# Fitting a minibinder to a Daphnia lipocalin-family protein

The surface this binder covers is rich in methionine. A helical stretch of the target offers mostly hydrophobic side chains, while neighboring strands and loops add more methionines and a few arginines. The target is a lipocalin/cytosolic fatty-acid binding domain-containing protein from Daphnia, and the binder has 73 residues.

Target sequence: MTKFEGTFTNFKNEKLDEFYSAIGIPWVARKMMTASSPTIEISKKDDKWTIKTSTLMSSTSNTFQLGEEYEETMMGGRSIKNTATVEDNKMTISSQSDRGKSQRVMEFSDDGFIMTMTHEKTDIVAVRHFKRT

Starting binder: GLPEVSDDLFSDEELEAIREIAEYFAKKYGLDYDIAYEKAKRFWLKMSSFGLDNAFFFLDEEEVFDEFNAVAN

Predicted structure:
Amino acid sequence: MTKFEGTFTNFKNEKLDEFYSAIGIPWVARKMMTASSPTIEISKKDDKWTIKTSTLMSSTSNTFQLGEEYEETMMGGRSIKNTATVEDNKMTISSQSDRGKSQRVMEFSDDGFIMTMTHEKTDIVAVRHFKRT
Amino acid sequence: GLPEVSDDLFSDEELEAIREIAEYFAKKYGLDYDIAYEKAKRFWLKMSSFGLDNAFFFLDEEEVFDEFNAVAN
């Protein structure tokens, strides 16, 4: 039985800077994104899922239903459109923005999850490892 | 004036990145390093409020520089 709910802390990344560079993220933004070890809290109430991403100083939270597109509004009035699905032990978040289409596949175990990140503009695959705390 | 942003608000890894960013912008804009360092901390807090895993998919290099330049020191 797969348990998606819990609190998870990032502790290891692979090819993250290369991945961001290949999709055109500027160096300063990449330094910020790679220096952070976020904590992710996943909860579900009825058919609504909430994913909260936190660092020492800040957090963001998104609440959604599986299969239903939701929008994250970013700086400058831009947005990312996401759809989350669950199959077996995997949650997949498919995203679209003006930088293109990307996907985050989170494969869950008792110990945590591994997030595999892909983007249509590159063959580089990034991985973020999270441990359940 | 603006309250000073304490280094204690950041992890060691974040502070190292903040120092690198401050050096980068000090050279880029010809700023005094201490000024760039204080701006980099404020810049970090501002940008991280939009979520670090997604916020930067939209920013290009010019937008990043404009945001850094806009923060007070």

Nothing here is measured: all structures and binding effects are computational predictions. Each trial alters the incumbent, the best design so far.

## The target's helical face

Trial 1 makes G51→M/D60→S, and predicted binding is about the same. The binder's loop glycine only grazes target T60, whereas methionine reaches target M32. Position 60 stays at the fringe, near target P26 and R99. The starting design remains the incumbent.

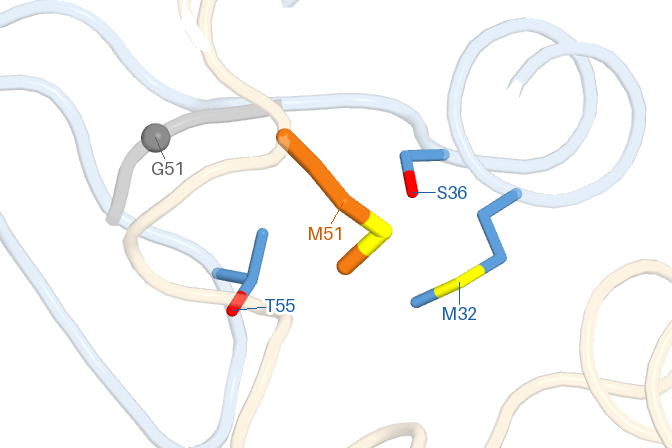
G51→M beside target M32, S36 and T55, with the old side chain in gray, the new in orange and target residues in blue. The close-ups each come from a single predicted structure, whose polar contacts are dashed; the text counts only contacts that most of the models share.

In trial 2, the binder with I21→D should bind less avidly than the incumbent. Isoleucine, in the binder's first helix, rests against target V28 and K31. Aspartate keeps only V28, and the pose shifts. A short, charged side chain is probably a poor substitute against valine and the hydrocarbon stem of lysine.

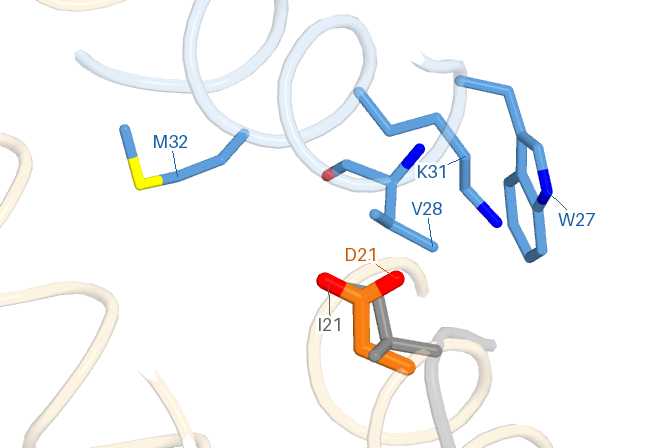
I21→D with target W27, V28, K31 and M32.

For trial 3's Y24→I/E61→V variant, the computed strength of binding shrinks sharply. The tyrosine spans target W27 and V28, but isoleucine reaches only W27, and binder E20 and I21 stop packing against target K31. V61 gains contact with target P26. Losing the broad ring is a plausible cause, though the two changes are not separated.

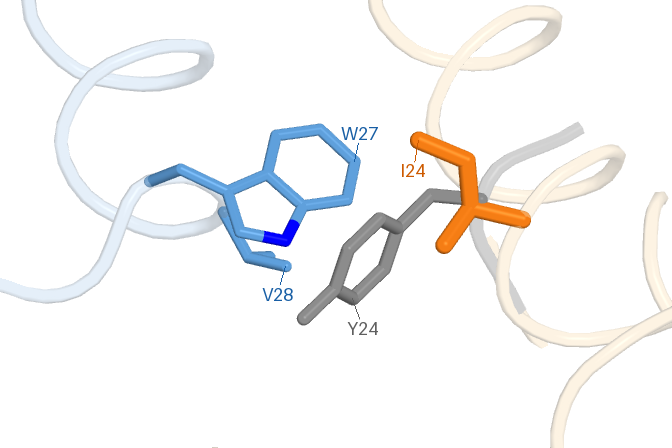
Y24→I with target W27 and V28.

Trial 4's G51→T probably leaves the binder holding the target about as tightly. Threonine meets target M33 and S36, while binder L9 loses target M57. As in trial 1, extra contact from position 51 brings no clear benefit.

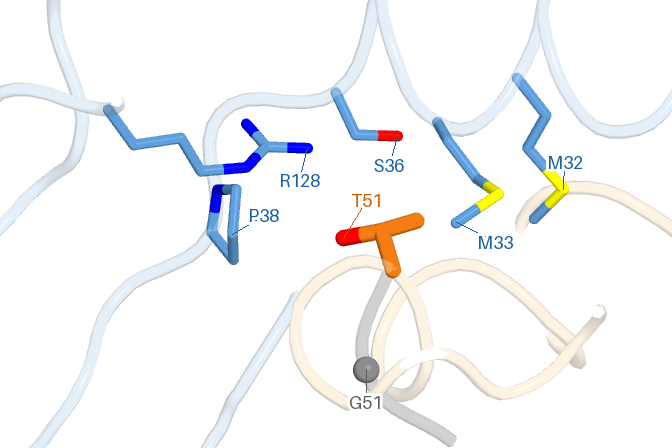
G51→T among target M32, M33, S36 and R128.

## Around target M75 and R78

Under E67→A, in trial 5, modelled binding is essentially unaffected. The glutamate in the binder's fourth helix lies against target M75, which alanine scarcely reaches. That contact seems dispensable, although a new one between binder L52 and target M33 may compensate.

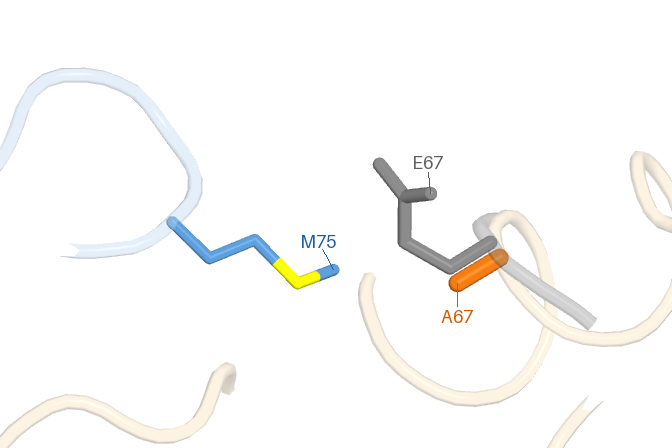
E67→A beside target M75.

With F50→H/E67→I in trial 6, binding is expected to stay roughly level. Histidine preserves phenylalanine's contact with target M75, so a more polar ring appears tolerable here. I67 only brushes the same methionine. The starting design is still the incumbent.

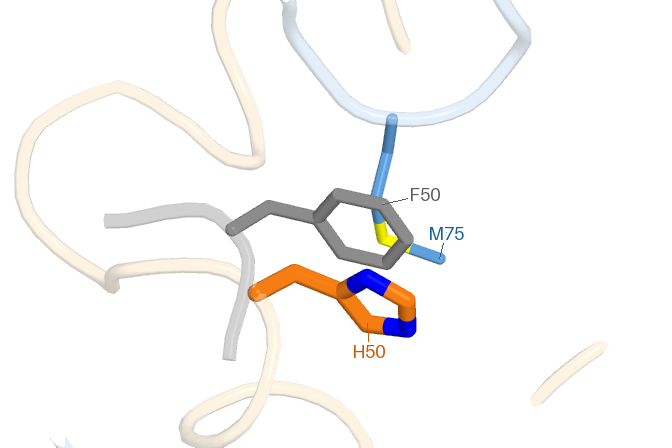
F50→H beside target M75.

Trial 7 brings E13→K/F58→L, and predicted binding is stronger. K13 settles against target A35, which the glutamate hardly reached. In the binder's loop, L58 keeps phenylalanine's contacts with target M74 and R78, including the backbone hydrogen bond to R78, and trades target I80 and S97 for R99.

Elsewhere, binder I21 reaches target M32, and binder N54 gains hydrogen bonds to the backbone of target T73 and M75. The smaller leucine may let this region sit closer, but the credit belongs to the pair. Both changes enter the incumbent.

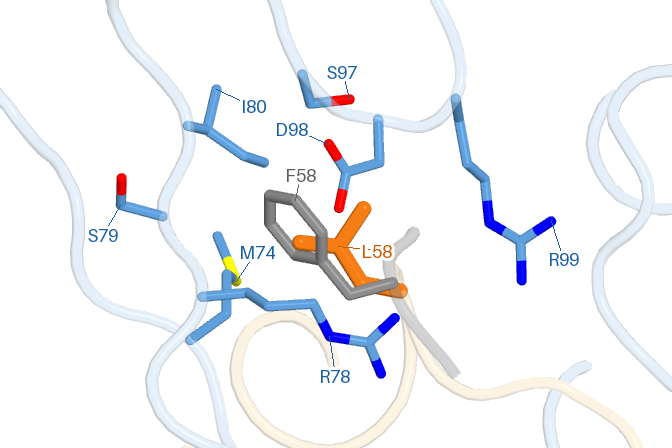
F58→L among target M74, R78, I80, S97 and R99.

## Along the target's strands and loops

The binder with Y24→A/S48→T, trial 8, should bind less avidly than the incumbent. T48 retains serine's backbone hydrogen bond to target S58. Alanine at 24 loses target V28, as isoleucine did, and binder E20 again stops packing against target K31. Binder N54 also loses its bond to target T73. The repeated pattern points toward the missing tyrosine without proving it responsible.

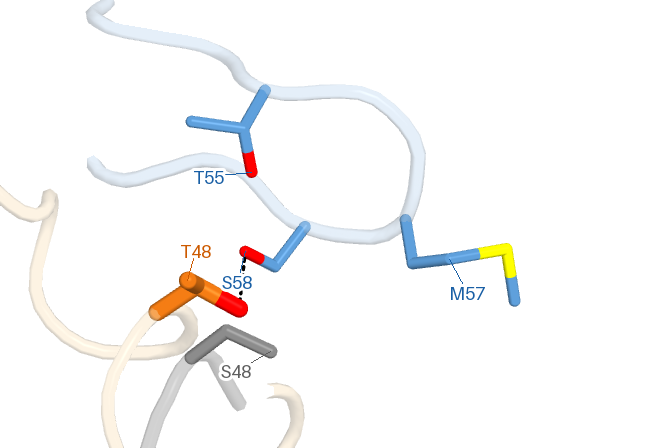
S48→T near target T55, M57 and S58.

For S48→N/L59→P in trial 9, the computed strength of binding falls. N48 keeps the bond to target S58 and adds contact with target T55. Proline touches target M75 but loses leucine's backbone hydrogen bond to target R99, and binder N54 loses its bonds to target T73 and M75. Proline has no amide hydrogen and restricts the backbone, so it may distort this loop.

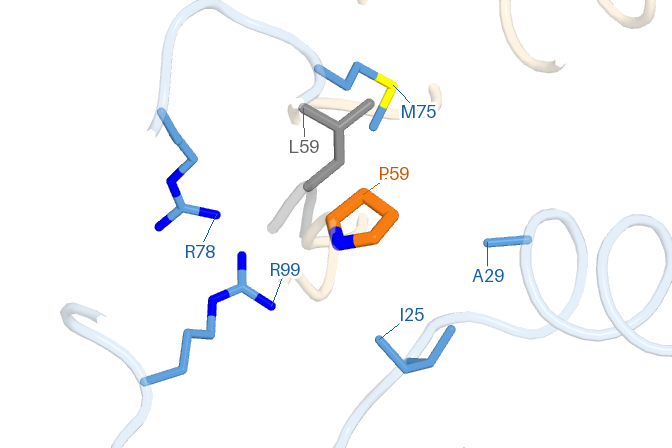
L59→P near target M75, R78 and R99.

Trial 10's Y24→I/N54→L probably leaves the binder gripping the target less tightly. I24 once more misses target V28. L54 touches target E72, M74, I80 and R104, but gives up asparagine's hydrogen bonds to target T73 and M75. Either loss could matter, and the wider packing does not rescue the pair.

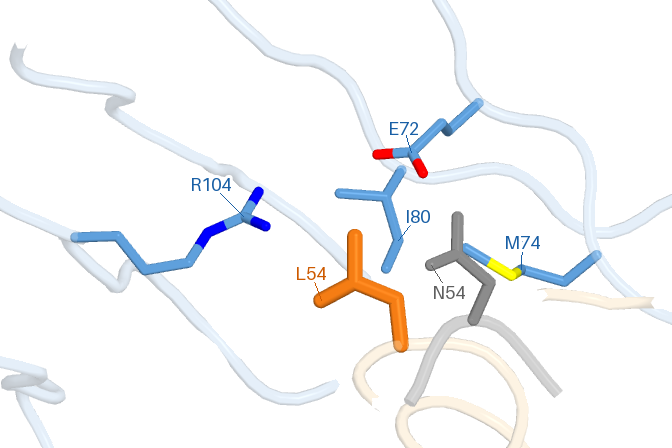
N54→L among target E72, M74, I80 and R104.

Under D53→E/L59→M, in trial 11, modelled binding is better. The aspartate makes only glancing contacts. Glutamate, one carbon longer, forms a hydrogen bond with target Y20 and a salt bridge with target R128. M59 keeps the backbone bond to target R99 while also lying against target M75, a combination neither leucine nor proline offers. Both changes are chemically plausible contributors, and they join the incumbent together.

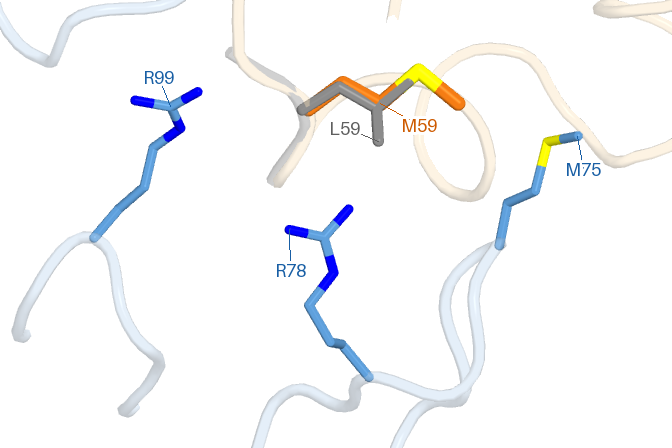
L59→M near target M75, R78 and R99.

With N54→K in trial 12, binding is expected to stay about level. Lysine keeps the contact with target M74 and the backbone-to-backbone bond with target M75, loses the bond to target T73, and reaches target T60. The T73 bond therefore looks replaceable. The incumbent retains asparagine.

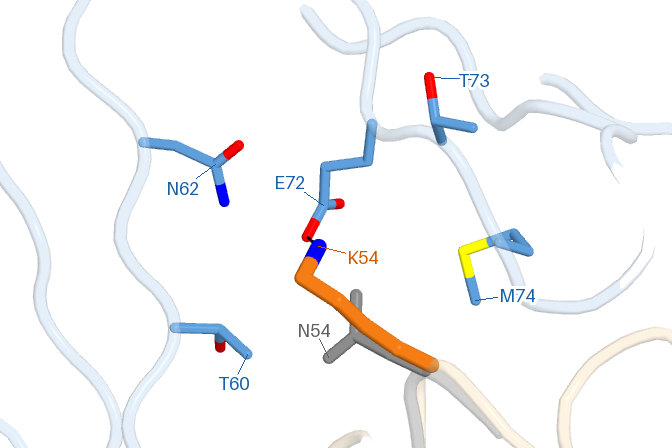
N54→K near target T60, E72, T73 and M74.

## The hydrophobic patch and its neighbors

Predicted binding after trial 13's F56→L is stronger. Both side chains sit against target A29, M32 and M33, so the list of direct partners does not explain the gain. Elsewhere, binder F50 reaches target M74 and binder N54 forms a hydrogen bond with target E72. Compact leucine may allow these neighbors to settle more closely. L56 is carried forward.

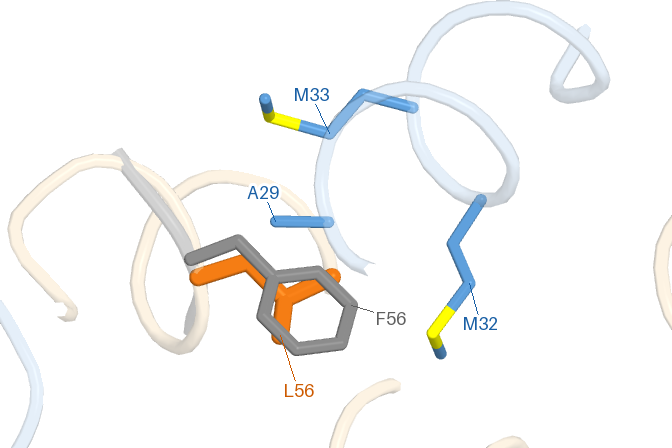
F56→L against target A29, M32 and M33.

In trial 14, the binder with L58→H should bind less avidly than the incumbent. Histidine still touches target M74 and R78 and adds I80, but the backbone hydrogen bond to R78 disappears. So do the new contacts from binder F50 and N54. A polar ring may suit this spot less well than the hydrophobic leucine and phenylalanine, which both support the R78 bond.

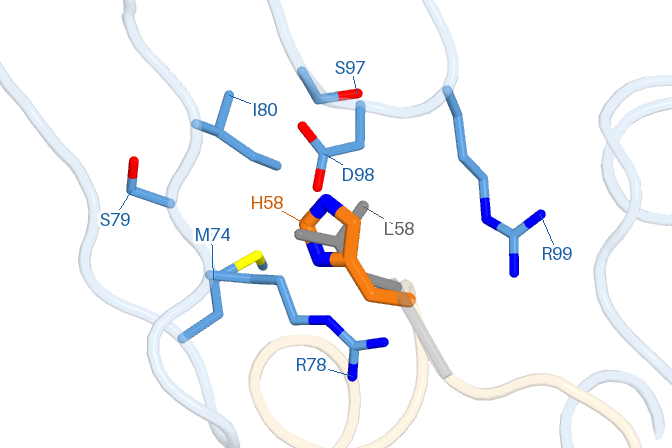
L58→H among target M74, R78, I80 and R99.

For trial 15's I21→M/A55→T variant, the computed strength of binding drops steeply. M21 keeps target V28 and M32 but loses K31. T55 touches target M75 as alanine does, yet neighboring binder N54 loses its bonds to target T73 and M75. The branched threonine might crowd this spot or strain the binder's third helix, though the change at 21 could be equally responsible.

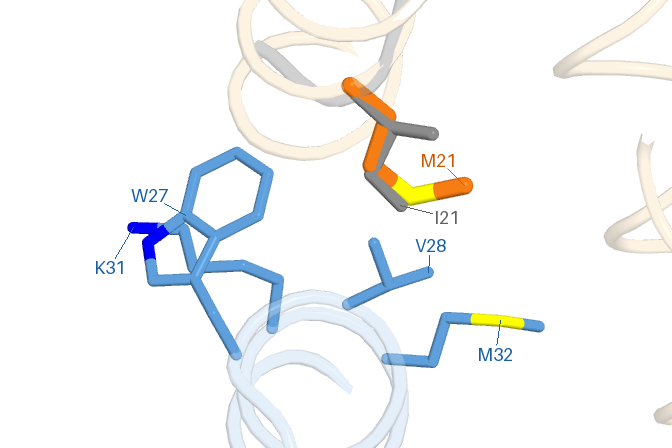
I21→M with target W27, V28, K31 and M32.

Trial 16's L56→M probably leaves the binder holding the target less tightly. Methionine meets the same target trio of A29, M32 and M33, but binder F50 loses target M74, and binder N54 loses its bonds to target E72 and T73. With three hydrophobic side chains sharing the same partners at 56, shape seems to decide the outcome. The incumbent keeps leucine.

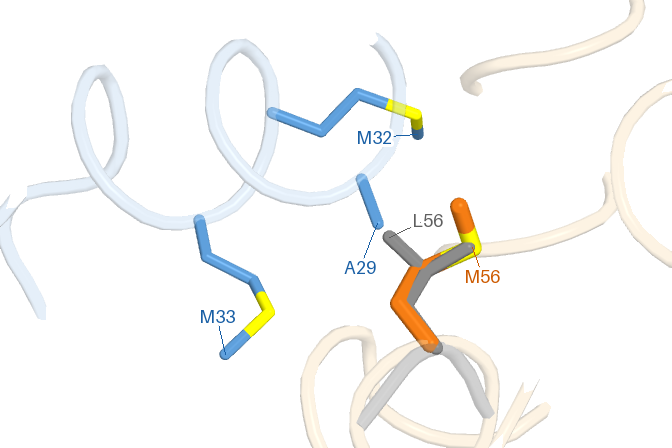
L56→M against target A29, M32 and M33.

## What this target wants

The best design is the one from trial 13. It carries E13→K/D53→E/F56→L/F58→L/L59→M and is predicted to bind far better than the start, with a confidently modelled interface.

Final binder: GLPEVSDDLFSDKELEAIREIAEYFAKKYGLDYDIAYEKAKRFWLKMSSFGLENALFLMDEEEVFDEFNAVAN

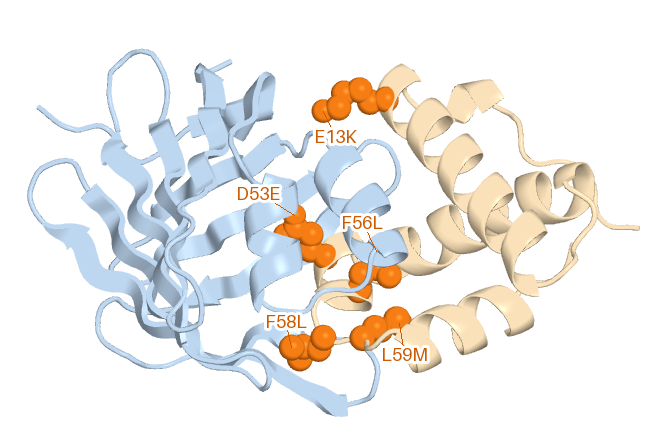
The final complex, with the target in pale blue, the binder in pale orange and side chains that differ from the start as orange spheres.

On the target's helical face, the predictions favor hydrophobic cover for W27, V28, K31 and M32. Binder I21 and Y24 supply much of it, with support from F25, F43, W44 and M47 and a salt bridge from binder E20 to target K31. At binder position 56, leucine is preferred to both phenylalanine and methionine.

Around target M74 and M75, the favored design combines packing with hydrogen bonds. Binder A55 stays small, N54 bonds to the target's backbone, and F57, L58 and M59 add nonpolar contact along with backbone bonds to target R78 and R99. Binder E53 and E63 pair with target R128 and R78. E53, M59, L58 and K13 all arrive in paired changes, so their individual worth is uncertain. Binder positions 50, 51, 60 and 67 tolerate the alternatives tried, and 54 accepts lysine.

The predictions argue against aspartate at 21, methionine at 56 and histidine at 58. On the evidence of paired changes only, they also discourage shrinking Y24, placing proline at 59, and combining M21 with T55. Added contact alone is a poor guide on this surface, where the favored side chains also leave the nearby backbone hydrogen bonds intact.